# A nanobody against the regulatory protein AlpA

The starting design is a 124-residue nanobody that lies against its target, the prophage CP4-57 regulatory protein (AlpA) from Micromonosporaceae, using its framework as well as its CDR loops.

Target sequence: MTRIPLMAIGEIRGRLGVGETRARVIVKRPGFPEPVWELSTGRVWLADEVEAWIAANRPDVAEPAEGDAGQ

Starting nanobody: QVQLVESGGGLVQAGGSLKVSCAASGRTISDYLMAWFRQAPGKEREFVSGISGSGETGYADSVKGRFTISRDNTKNTVSLQMDSLKPEDTAVYYCAAIYLPPGGYTAPLSVAYWGQGTQVTVSS

Predicted complex (target, then binder):
Amino acid sequence: MTRIPLMAIGEIRGRLGVGETRARVIVKRPGFPEPVWELSTGRVWLADEVEAWIAANRPDVAEPAEGDAGQ
Amino acid sequence: QVQLVESGGGLVQAGGSLKVSCAASGRTISDYLMAWFRQAPGKEREFVSGISGSGETGYADSVKGRFTISRDNTKNTVSLQMDSLKPEDTAVYYCAAIYLPPGGYTAPLSVAYWGQGTQVTVSS
């Protein structure tokens, strides 16, 4: 099974451990990756870009990537 | 359940064009985000382009301005027109149907169905 390289706001919120309102603020910050695909129902980001941002800006919540390093 | 079948891959010289198509069977694709991914040897599968049921498109920066995604709901197909091809575009191109669970984006995005892929080779 190939891991999907995309994230939406719900997965980003879960990775950061925050509520929806705070996640929406965070994704609008300067320096947060730009969405690769904008929809009327939401935005989609490249997962690798979001994980890189998390590693650089939130090392306190950066977890071992599920399946990345050990797979 | 949906089956996705890609076609249109082949060998082309740099600067040339190809159109790859993805035909879906089993049910309409109007309820899915449809996307093209590609995977070159030794690299991870990467997003190329996507199109929503309402026709909203996204493109990776590396292909923007050269590739055009479209859908034809009457034929239940999604196509990717690839112009100004470069050797770096060489890859297996996969069609994907991405599921949007009820309640919007509260769950992670997931691919409901993958195609088997079509090879695109761009020679210099």
């Amino acid at each position: 099974m190939t891991r999907i390289p995309l994230m939406a706001i719900g997965e980003i919120r879960g990775r950061l451990g925050v509520g929806e309102t705070r996640a929406r603020v965070i994704v609008k910050r300067p320096g947060f990756p730009e969405p690769v695909w904008e929809l009327s129902t939401g935005r989609v980001w490249l997962a690798d870009e979001v994980e890189a941002w998390i590693a650089a800006n939130r090392p306190d919540v950066a977890e071992p990537a599920e399946g990345d390093a050990g797979q | 359940q949906v089956q996705l079948v890609e076609s249109g891959g082949g060998l082309v010289q740099a600067g040339g064009s190809l159109k790859v198509s993805c035909a879906a069977s089993g049910r309409t694709i109007s309820d899915y985000l449809m996307a093209w991914f590609r995977q070159a040897p030794g690299k991870e599968r990467e997003f190329v382009s996507g199109i929503s049921g309402s026709g909203e498109t996204g493109y990776a920066d590396s292909v923007k301005g050269r590739f055009t995604i479209s859908r034809d709901n009457t034929k239940n197909t999604v196509s990717l027109q690839m112009d100004s091809l470069k050797p770096e575009d060489t890859a297996v191109y996969y069609c994907a149907a991405i599921y949007l669970p009820p309640g919007g984006y509260t769950a992670p995005l997931s691919v409901a169905y993958w195609g088997q892929g079509t090879q695109v080779t761009v020679s210099s």

Numbering is sequential along each chain and follows no antibody scheme. All structures and binding effects here are predictions, not measurements, and may be mistaken.

In the framework, F47 rests on the target's L6, V36, W37 and L46, and F37 on its P5. L33 in CDR1 covers target W37 and L39, while E56 in CDR2 hydrogen-bonds to target W37 and S40. CDR3 spreads from the target's I4 across to its T41 and G42.

## CDR2 along the target strand

Round 1 makes T57S, and the predicted interaction matches that of the starting design, which remains the incumbent. Either side chain only grazes target W37, so the threonine methyl seems dispensable, although binder E56 loses its packing against target S40.

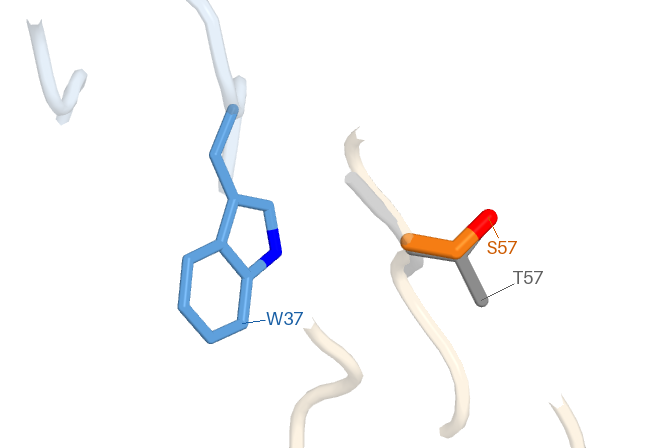
T57S beside target W37, with the old side chain gray, the new one orange and target residues blue. These views use one predicted model apiece and draw its polar contacts as dashes; the description keeps to bonds found in a majority of the models.

Round 2 combines G50A, E56D and T57L, and predicted affinity falls far below the incumbent's. The variant cannot be placed reliably on the target. Aspartate may be too short to reach target S40 as glutamate does, or alanine may crowd target W37, but the effects cannot be separated.

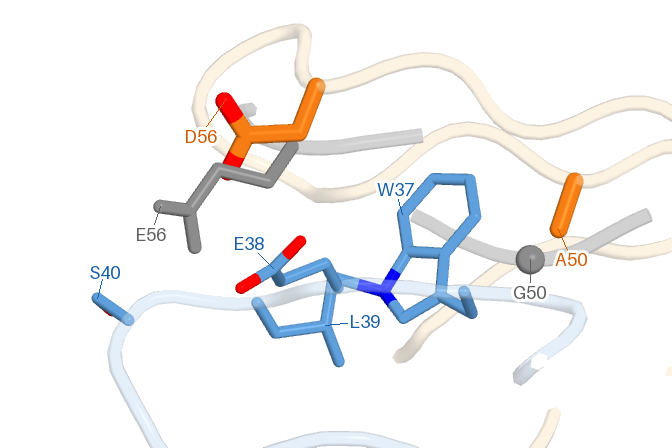
E56D and G50A with target W37, E38, L39 and S40.

## The margins of the interface

With T57L, T106H and S110N in round 3, the complex is expected to form about as readily, so the incumbent stays. Leucine still skims target W37, histidine stays loosely beside target G10 and R13, and asparagine gives up a faint contact with target I4. Leucine being tolerated here points to the other edits as the trouble in round 2.

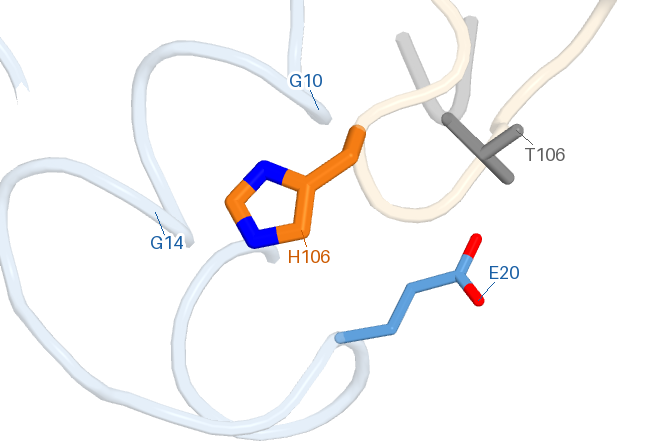
T106H with target G10, G14 and E20.

Carrying T106S in round 4, the binder is predicted to hold about as well as the incumbent, and the edit is not kept. Threonine brushes target G10, R13 and E20, and serine only G10, so this position apparently contributes little as the loop now lies.

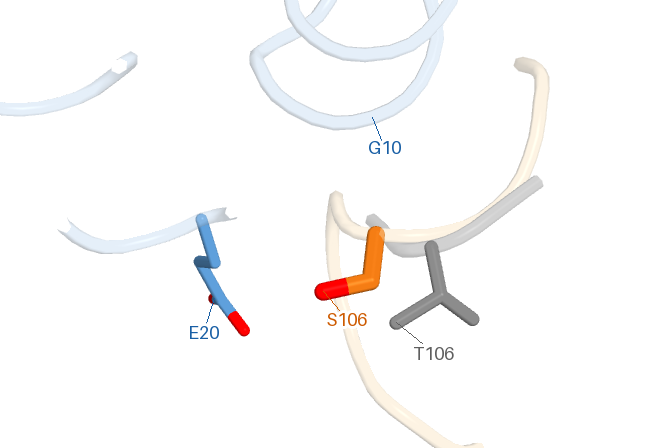
T106S with target G10 and E20.

## Around target W37

Round 5 brings L33G, G50R and I51F, and modelled affinity is far lower, with no dependable binding geometry. Glycine removes the leucine that covers target W37 and L39, while arginine and phenylalanine add bulk near W37. Lost packing and crowding are both plausible causes.

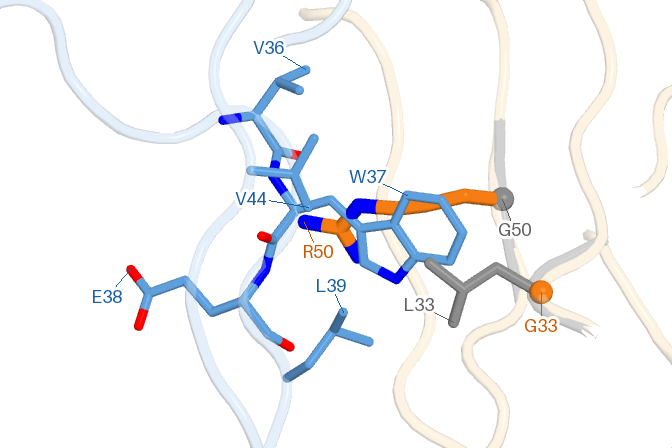
G50R and L33G overlaid on the incumbent's pose, near target W37, L39 and V44.

After M34L and G58W in round 6, the complex is predicted to form far less readily. Both original residues lie at the edge of target W37, and the variant finds no convincing position. I suspect the indole does not fit where glycine approaches target V36 and W37, though M34L is not tested alone.

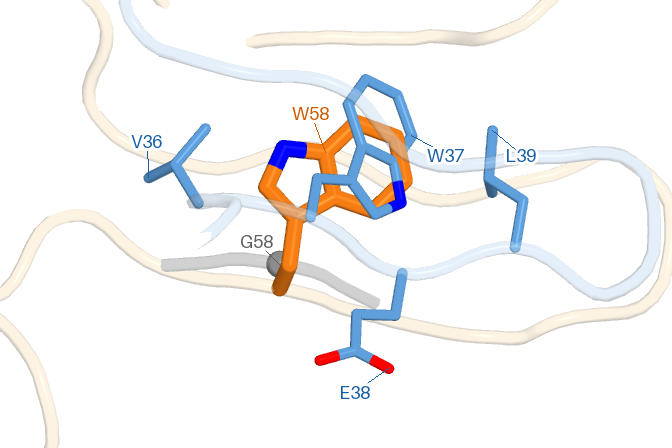
G58W overlaid on the incumbent's pose, beside target V36 to L39.

## CDR3 near target G10 and E11

Round 7 makes Y105A, and the computed interaction is about as strong as that of the incumbent, which stays. Tyrosine lies against target A8, L39, T41 and G42 and hydrogen-bonds to G10 and T41; alanine keeps only glancing contacts. The contacts do not explain why so much can go at no evident cost.

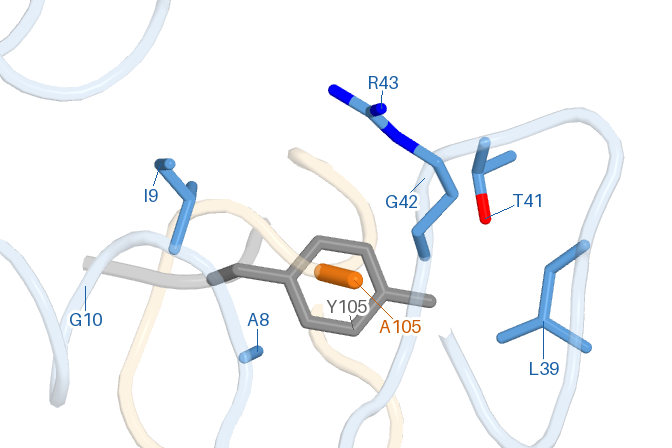
Y105A with target A8, G10, L39, T41 and G42.

Round 8 makes P108S, and predicted affinity is higher, so this becomes the incumbent. Proline presses against target E11, whereas serine hardly meets it. Meanwhile binder Y105 gives up its packing on target A8 and its bonds to G10 and T41, settling against E20. Removing proline's backbone constraint may let CDR3 lie more comfortably.

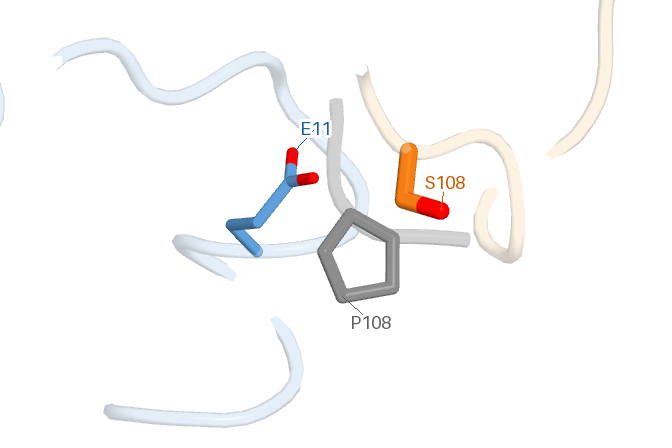
P108S beside target E11.

## The hydrophobic patch and its neighbours

With L33I in round 9, the complex is expected to form less readily. Isoleucine contacts target W37 and L39 just as leucine does, so the contacts offer no clear reason. Branching nearer the backbone may simply fit less well.

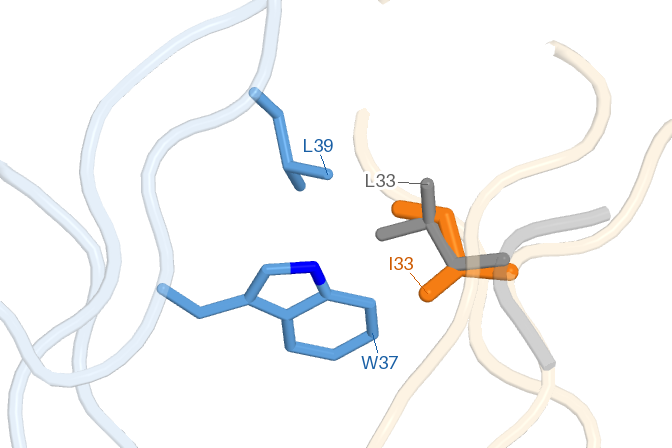
L33I against target W37 and L39.

Carrying G50N and Y105H in round 10, the binder makes a far weaker predicted interaction and has no trustworthy placement. The incumbent's tyrosine rests on target E20 and makes a backbone hydrogen bond to R13. Since position 105 tolerated alanine earlier, suspicion falls on the added side chain near target W37. Every variant replacing binder G50 fares badly, though always alongside other edits.

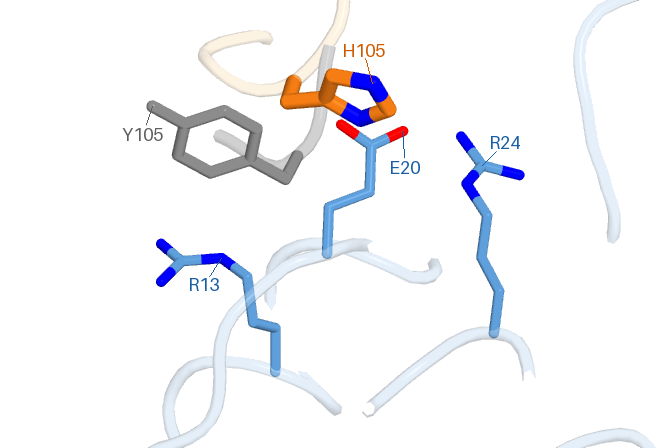
Y105H overlaid on the incumbent's pose, with target R13, E20 and R24.

Round 11 tries L33W, and computed affinity is far lower, with no well-defined complex. Tryptophan is probably too large for leucine's place against target W37 and L39. Together with L33I, this suggests that shape matters here beyond hydrophobicity.

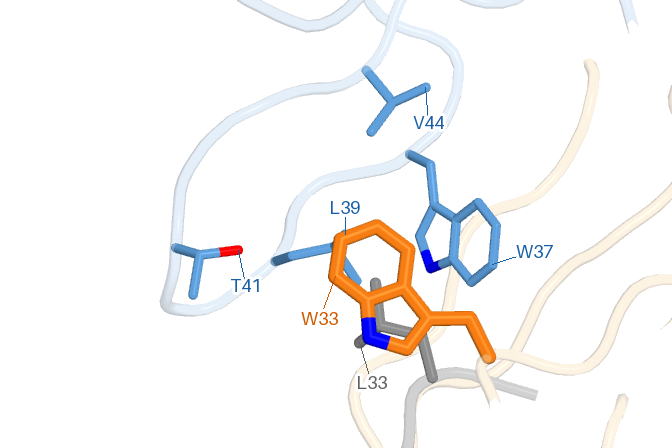
L33W with target W37, L39, T41 and V44.

Given I51D, G58R and L109T in round 12, the complex is predicted to form far less readily, and its geometry is uncertain. In the incumbent, L109 nestles among target L6, M7, A8 and V44, its backbone bonded to E11. Threonine would fill less of that nonpolar space, and the other edits put charges near target W37. Any of these could be responsible.

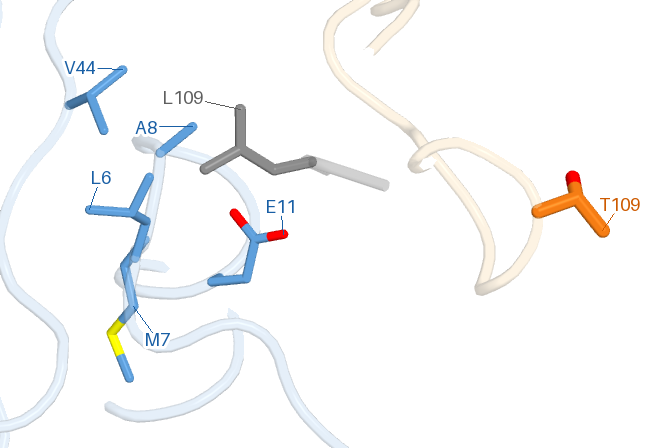
L109T overlaid on the incumbent's pose, with target L6, M7, A8, E11 and V44.

## The target turn at S40 and T41

Round 13 pairs S54L with G104T, and the predicted interaction is stronger, making this the incumbent. Leucine just reaches target S40, where serine had no lasting contact, and threonine adds a light touch on target T41. Binder Y105 also gains packing against target R24. These modest additions may help together, but neither edit can be credited alone.

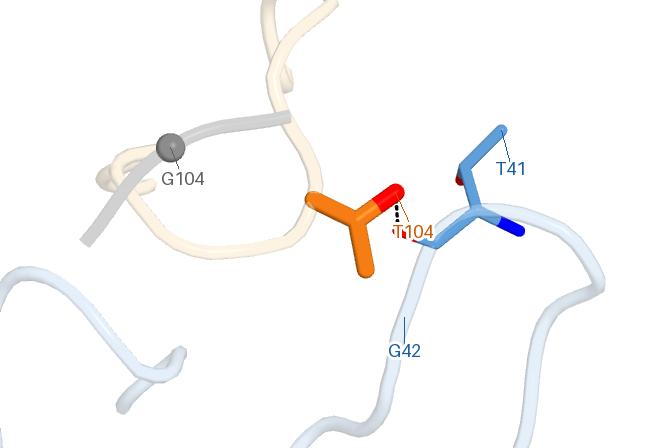
G104T near target T41 and G42, with the earlier binder overlaid on the variant's pose.

Round 14 introduces Y105E, T106V and V111E; modelled affinity is higher, and all three are carried forward. Threonine 106 hovered near target I9, G10, R13 and E20, but valine sits against target L39, T41 and G42 and bonds backbone to backbone with T41. Binder T104 gains a backbone bond to T41 too, and binder S52 takes over from L33 on target L39.

Binder E105 loses the tyrosine's contacts and lies near the like-charged target E20, while binder E111 largely withdraws from target I4 as binder I98 packs there. My reading is that the new hold on the turn outweighs these costs, though no variant isolates the valine.

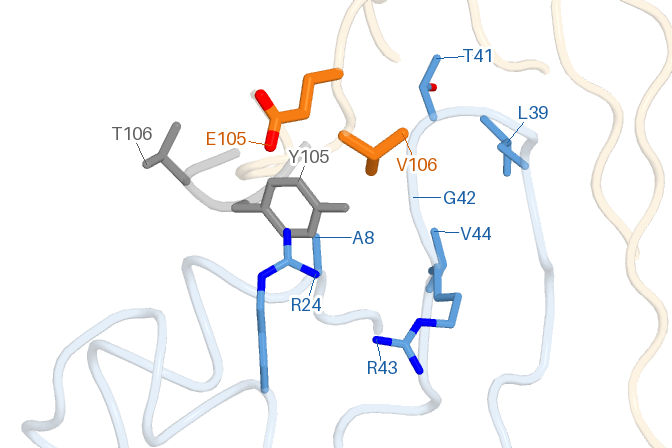
T106V and Y105E near target R24, L39, T41 and G42, with the earlier binder overlaid on the variant's pose.

With V106I, S108P and A112I in round 15, the complex is expected to form far less readily. Isoleucine 106 contacts target A8 instead of the turn, and the backbone bonds from binder positions 104 and 106 to target T41 disappear. Position 112 still meets target I4, and proline only brushes target E11. The larger side chain at 106 or the restored proline, consistent with round 8, may displace the loop.

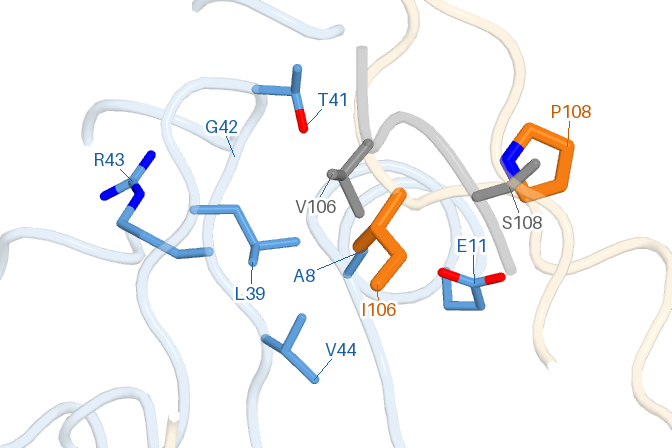
V106I and S108P with target A8, E11, L39, T41 and G42.

Carrying E56W in round 16, the binder has a far weaker predicted interaction and no credible docked arrangement. Glutamate lies along target L39 and hydrogen-bonds to both the side chain and backbone of target S40. An indole cannot accept those bonds as a carboxylate does, and its bulk may also disturb the backbone bond to target W37.

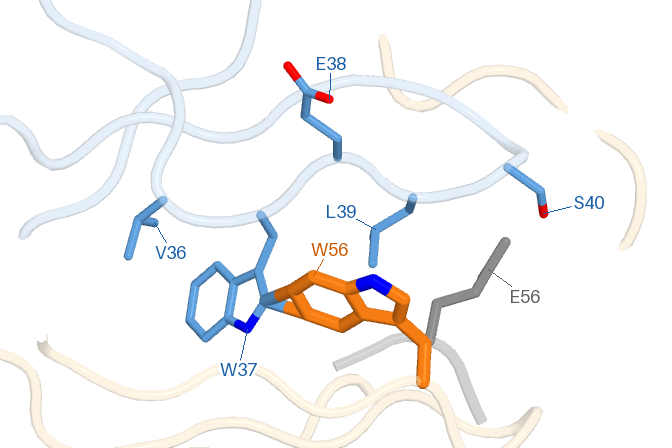
E56W beside target V36 to S40.

## The whole interface

The best design is the round 14 incumbent, carrying S54L, G104T, Y105E, T106V, P108S and V111E. It is predicted to bind far better than the start, with a confidently modelled interface.

Final nanobody: QVQLVESGGGLVQAGGSLKVSCAASGRTISDYLMAWFRQAPGKEREFVSGISGLGETGYADSVKGRFTISRDNTKNTVSLQMDSLKPEDTAVYYCAAIYLPPGTEVASLSEAYWGQGTQVTVSS

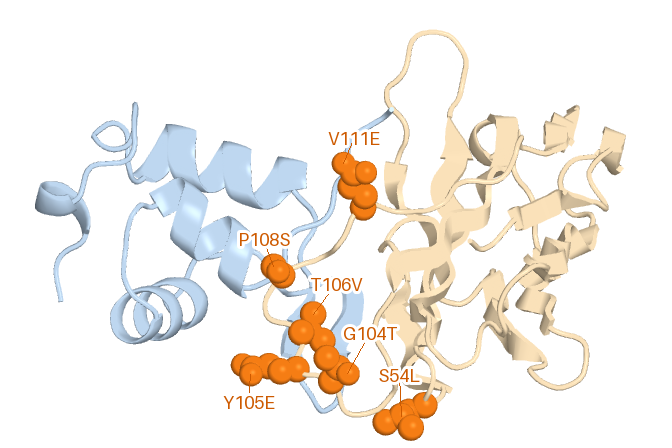
The final complex, with the target pale blue, the binder pale orange and side chains that differ from the start as orange spheres.

The predictions favor a binder that covers the target's nonpolar face with closely fitting side chains. Leucine is preferred at binder position 33, against target W37. The unedited F37 and F47 cover target P5, L6, V36 and L46, L109 covers L6 to A8, and I98 and A112 meet I4.

At the target's turn, they favor glutamate at binder position 56 for S40, and a CDR3 that brings its backbone to T41, here with T104, a compact hydrophobic V106 and serine rather than proline at 108. Binder positions 57 and 105 are permissive. The predictions argue against isoleucine or tryptophan at 33 and tryptophan at 56 and, less certainly because those edits came in groups, against replacing the glycines at 50 and 58 beside target W37.